A protein surface that mixes nonpolar side chains with charged ones poses an awkward chemical problem. A binder must push water off the greasy parts without stranding the polar groups that water had been satisfying. The surface here belonged to a four helix bundle protein from Bacteroidota, and the binder was a 71-residue minibinder. Every structure and every conclusion about binding below came from computational prediction, not measurement.

The target sequence was: MSQALKDRTKKFAIDVWYLCSKIPQTREFNNYVNQLLRCSSSVAANYRAAMRAKSNADFIYKLKIVEEEADESQFFLEILEKISSKQDLRLEIERLIKESDELIAIVVASLKTARSKIKD

The starting binder sequence was: MEEALREALERRRSPDEVRRLFRDFAREVEDRLTDTDKDLAYAFEEAMDDGNYGVARLLGFAFLDNFEESQ

Backbone model:
């Protein structure tokens, strides 16, 4: 059973959107929610662009953006986990943190190898 | 089998040959693959399906490097 990572990263962004729709729309939360929505959608968009890279350098550049945005997504998810008092959201936040960690792992491994091939 | 795949990637062998060697190796070591290894294999196959053979080559190397590191 194949799972296209383009679909998986898009699902990550969509799942974050659903999570955010359940977070209270208050001044204290709005800034973190808006930033999380931006960076999580950026993960998906830039992964898709990386798969269409026209050179090794282009691939590295796009994946670096994916890594940064996935790390930032994880950061805001961790913040929301700590400041949200809603017990029913805790498991979903933890799941999305784990998903972002798995996406980071894929990207980090890919970058490590890709950078070594550039220097060859 | 691992050496054959790495050489095929290094030599830029045909996409069909690289893909066959990749699948043969991944199948042989399936029970030793970490979740990240499996995800890299999916990324490799995705790039191959899209015809992005340069990206696929890099992901094939990433798969092998990560597999070796996880042993």

In the starting model, the binder's third helix lay against the target's N-terminal region and I106, while its fourth helix met target residues including M51, F59, T113 and K117. Each design made one edit to the template, meaning the best binder so far, and was compared with it.

The effect of D50Y, in the binder's third helix, was a large drop in predicted binding. The aspartate had formed a salt bridge with target K6. Tyrosine hydrogen-bonded to that lysine and rested on target M51, while binder V55 lost its contact with M51. The exchange may have been a poor one in this setting, although the contacts alone did not account for the size of the drop.

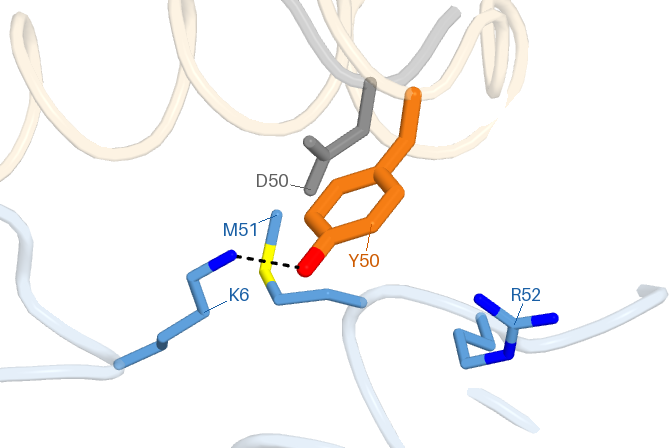
D50Y is shown with target K6, M51 and R52, with the old side chain in gray, the new one in orange and target residues in blue. The close-ups each come from a single predicted structure, whose polar contacts are dashed; a bond that most other predictions lack is treated as absent in the text.

With A43M, also in the third helix, the binder was predicted to bind worse. Alanine had only grazed target L5 and Y47, whereas methionine pressed against both and reached I106. However, binder E46 lost its packing against target K6, and binder L59 lost M51. The added bulk seemed to gain contacts at its neighbors' expense.

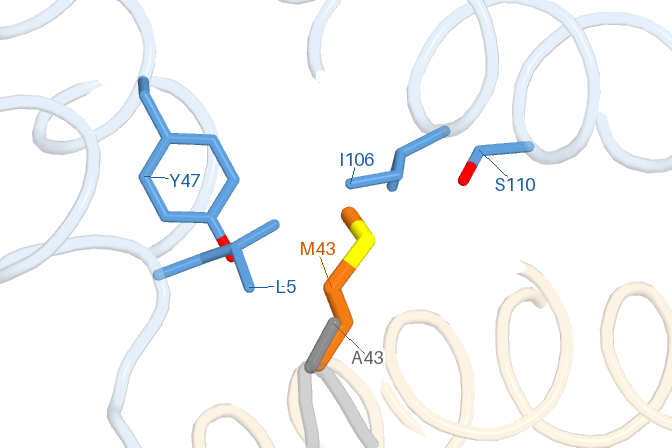
A43M is shown with target L5, Y47, I106 and S110.

Predicted binding stayed about level with E69Q, near the end of the fourth helix. A salt bridge to target K112 became a hydrogen bond to the same lysine. A neutral polar partner apparently sufficed, as it often does where water screens charges. The tie left the template unchanged.

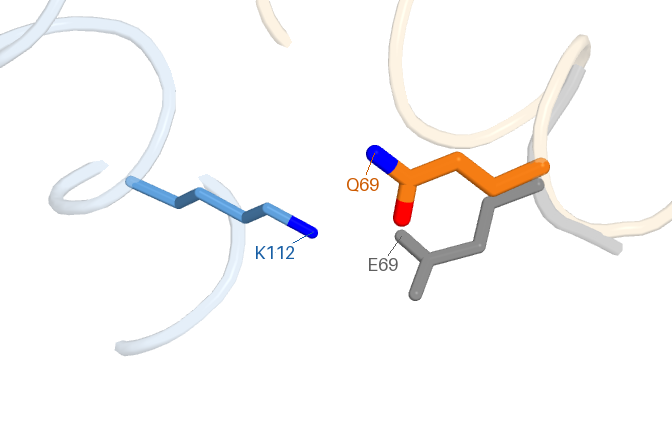
E69Q is shown with target K112.

Introducing E46P into the third helix sharply decreased predicted affinity. Glutamate had hydrogen-bonded to the backbone of target L5 and K6 and to target Y47, while lying against A4, L5 and K6. With proline, the complex could not be modelled reliably. Proline cannot make those side-chain bonds and tends to disrupt a helix, and either could have contributed.

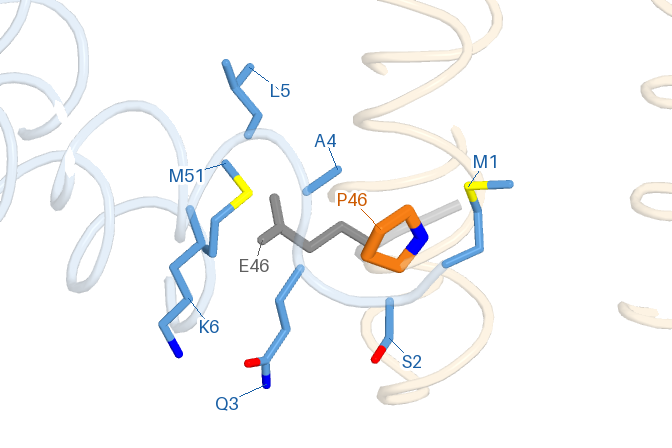
E46P is shown with target residues M1 through K6 and M51.

The effect of A62E, in the fourth helix, was a steep fall in predicted binding. Alanine had sat against target T113, and the glutamate variant gave no trustworthy bound arrangement. A long, charged side chain probably could not be accommodated where the helices approached so closely.

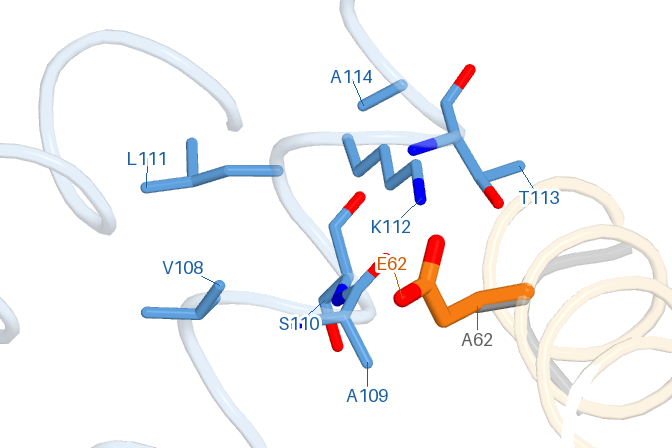
A62E is shown on the earlier design's pose, with target residues V108 through A114.

With D39L, in the third helix, the binder was expected to bind about as well as the template. Aspartate had formed a salt bridge with target R8 and touched I106, but it also sat near the like charge of target E102. Leucine gave up both electrostatic interactions and packed against E102 and I106, which binder T36 and L40 partly shared by gaining contact with I106. Gains and losses seemingly cancelled, and the template stayed.

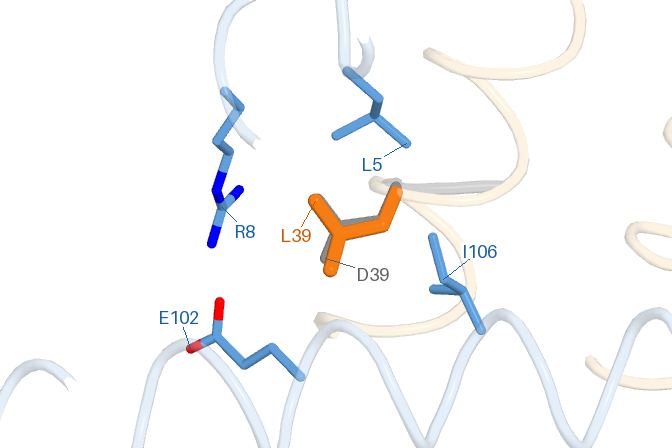
D39L is shown with target L5, R8, E102 and I106.

Predicted binding went down with N66L, in the fourth helix. Asparagine had made only glancing contact with target A109, and leucine packed against it properly. The contacts offered no explanation for the decline.

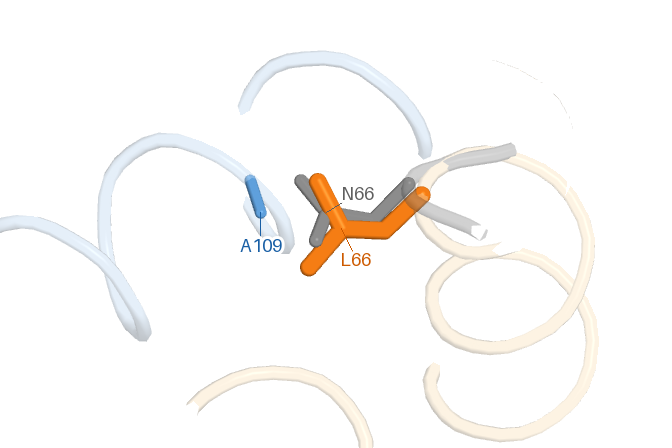
N66L is shown with target A109.

Introducing D39G greatly increased predicted affinity. Glycine lost the salt bridge to target R8, escaped the repulsion from E102, and only brushed L5 and I106. Binder T36 and L40 gained contact with target I106, and binder Y42 shifted from target S2 to Q3. Leucine had produced those same changes in the neighbors and had also removed the charge, yet had only tied. The advantage therefore probably came from having no side chain, which may have let the helix settle more comfortably. This design became the template.

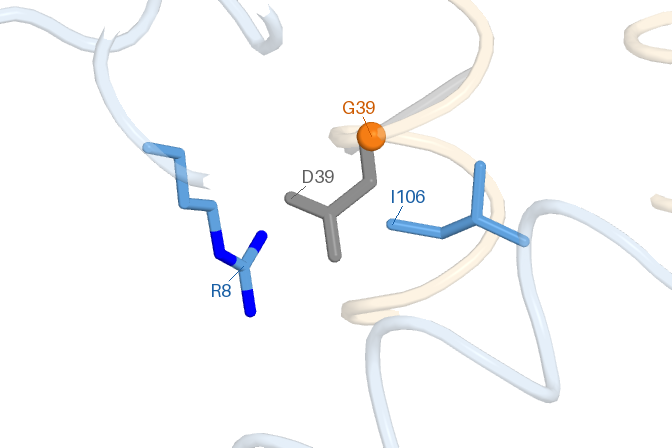
D39G is shown with target R8 and I106.

The effect of A43M on this new template was negligible, with predicted binding about the same. Alanine now rested on target L5, and methionine extended that contact to Y47, L63 and I106. Meanwhile binder E46, V55 and L59 all lost contact with target M51. Methionine again appeared to trade contacts, though the trade cost less with G39 one turn away. It was not kept.

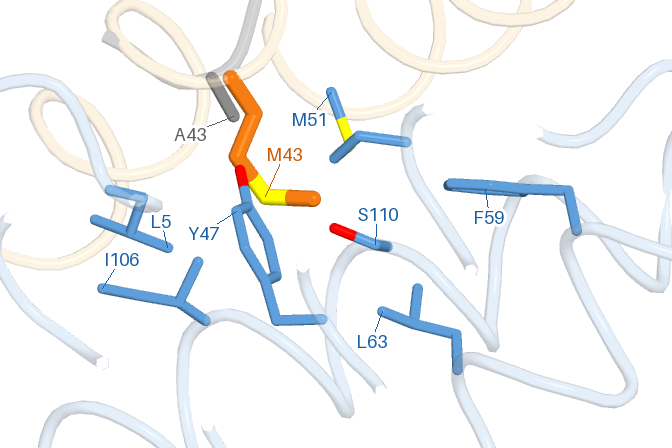
A43M is shown with target L5, Y47, M51, F59, L63, I106 and S110.

With N66V, the binder was predicted to bind worse. In this template asparagine lay against target A109, but valine hardly reached it, and binder T36 lost contact with target A105. Since leucine had packed there and also fared worse, lost packing could not be the common cause. The position may simply have preferred a polar side chain.

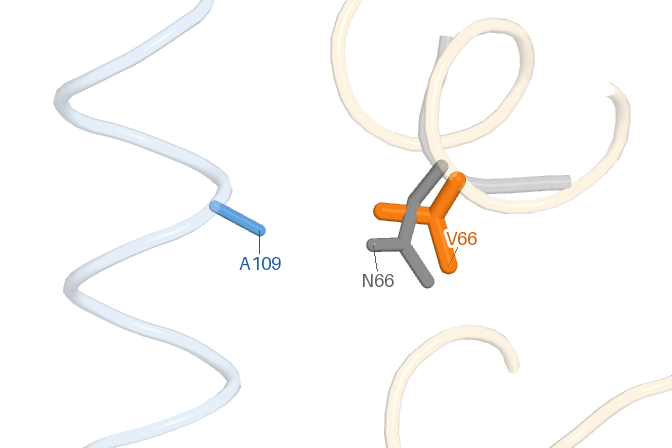
N66V is shown with target A109.

Predicted binding fell a long way with N52D, in the loop between the binder's third and fourth helices. Asparagine had hydrogen-bonded to the backbone of target M51 and A53, whereas aspartate only skimmed M51 and R52. The two side chains are nearly the same shape, but only the amide can donate hydrogen bonds. It had likely been serving backbone carbonyls, which a carboxylate would repel.

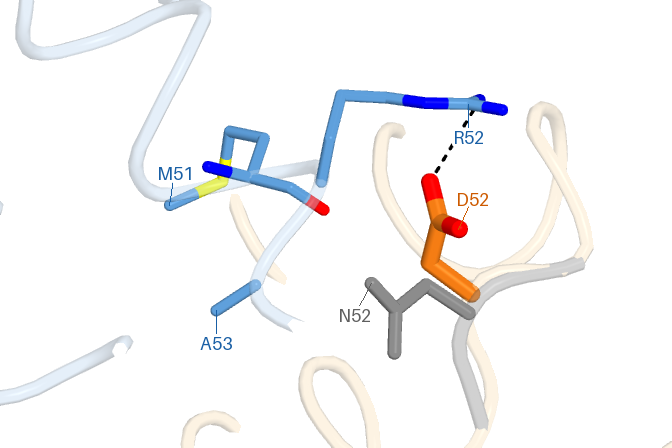
N52D is shown with target M51, R52 and A53.

Introducing E46Q strongly decreased predicted affinity. Glutamine retained only a contact with target K6, losing the hydrogen bonds to the L5 and K6 backbone and to Y47. Here the swap ran from acid to amide. Backbone NH groups near the start of a helix welcome a negatively charged acceptor, so the carboxylate itself seemed to matter.

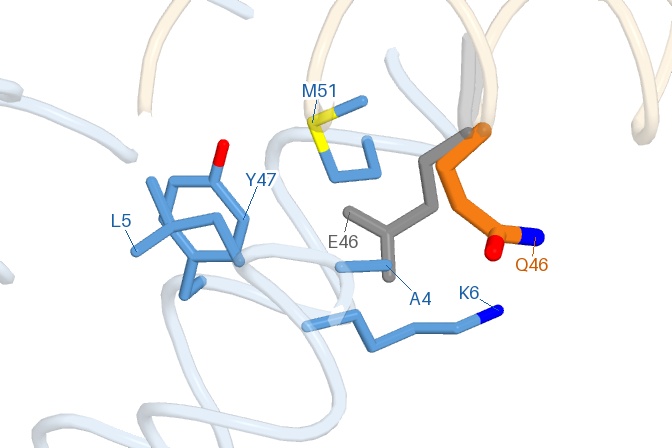
E46Q is shown with target A4, L5, K6, Y47 and M51.

The effect of E46D was an improvement in predicted binding. Aspartate preserved the hydrogen bonds to the target's L5 and K6 backbone and to Y47. It gave up contact with A4 but packed against Y47, and binder L40 gained target S110, although binder A43 and V55 each lost a contact. The shorter, less flexible side chain may have presented the same carboxylate at a lower cost in freedom of motion. This design became the template, carrying both D39G and E46D.

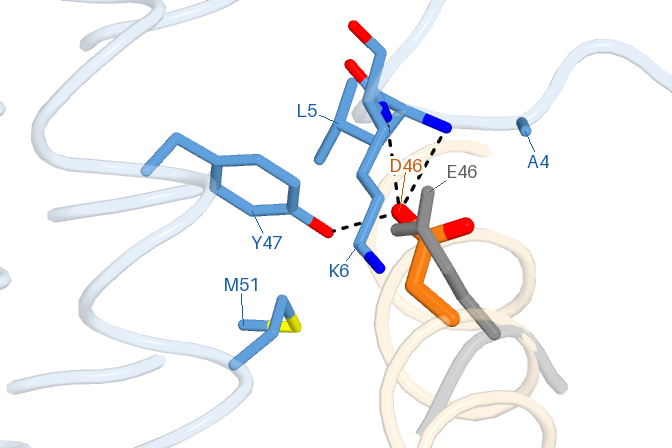
E46D is shown with target A4, L5, K6, Y47 and M51.

With D50Y on this template, the binder was expected to bind about the same. The salt bridge to target K6 disappeared, and tyrosine lay against target M51 and R52. The same edit had been very costly in the starting binder, so the value of that salt bridge apparently depended on its surroundings. The new packing may have compensated here. The template retained D50.

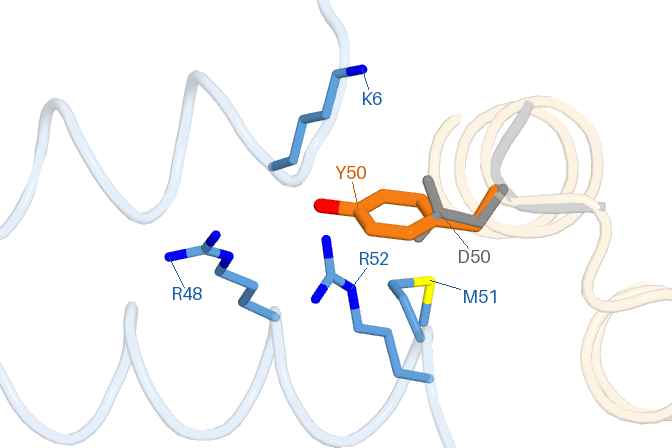
D50Y is shown with target K6, R48, M51 and R52.

Predicted binding dropped heavily with A47Y, in the third helix. Alanine had scarcely met target M51. The tyrosine packed against target Y47, A50, M51 and F59 and hydrogen-bonded to the M51 backbone. However, binder D46 lost its packing against target Y47 and M51, and binder D50 lost its salt bridge. The ring probably crowded a region that was already well arranged.

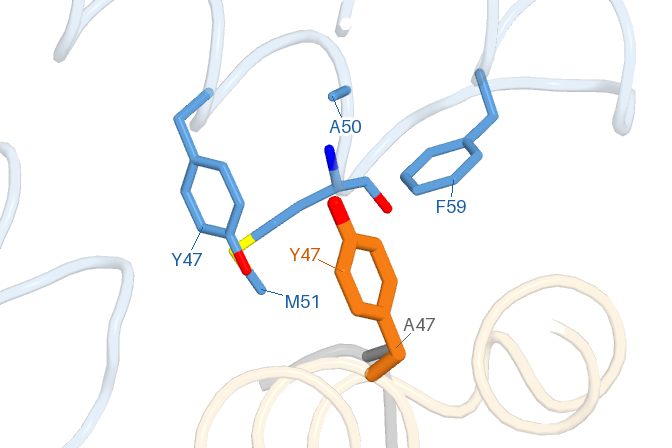
A47Y is shown with target Y47, A50, M51 and F59.

Introducing Y42L, in the third helix, left predicted affinity essentially unchanged. Tyrosine had rested on target S2 and Q3, and leucine rested on Q3, A4 and L5. The target's N-terminal stretch seemed to accept either side chain, and the template stayed.

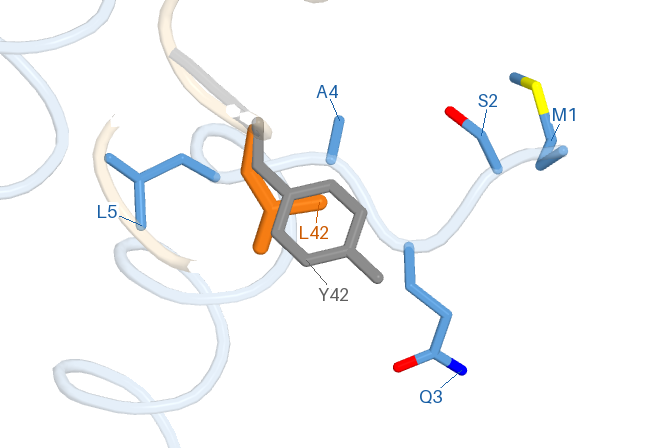
Y42L is shown with target residues M1 through L5.

The best design overall combined D39G and E46D, and it was predicted to bind far better than the starting binder, with a confidently modelled interface.

Its sequence was: MEEALREALERRRSPDEVRRLFRDFAREVEDRLTDTDKGLAYAFEDAMDDGNYGVARLLGFAFLDNFEESQ

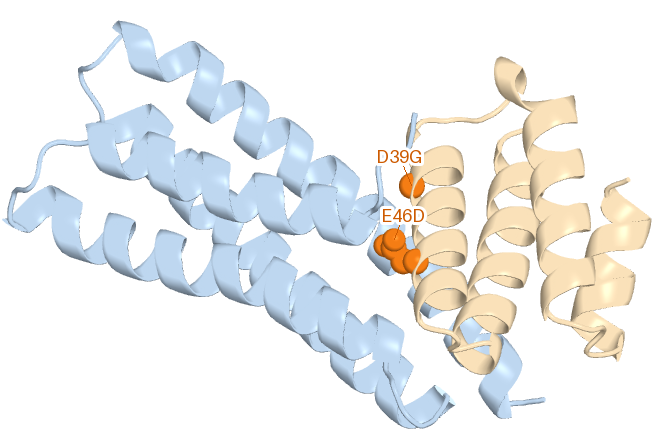
The final complex is shown with the target in pale blue, the binder in pale orange and the side chains that differ from the start as orange spheres.

For this target, the predictions favored precise polar contacts with the backbone. Binder position 46 wanted a carboxylate, preferably aspartate, facing target L5, K6 and Y47, and position 52 wanted asparagine's amide beside target M51 and A53. Around these, binder L40 covered target I106, and V55, L58 and L59 covered F59, although edits never tested those residues. Close approaches favored small residues, with glycine at binder position 39 and alanine at 47 and 62, while methionine at 43 offered no gain.

Binder positions 42 and 69 tolerated the substitutions tried, and aspartate was the safer choice at 50. The predictions argued against proline or glutamine at 46, an acid at 52 or 62, an aromatic ring at 47, and branched nonpolar side chains at 66. Added bulk often made new contacts, but it never improved predicted binding.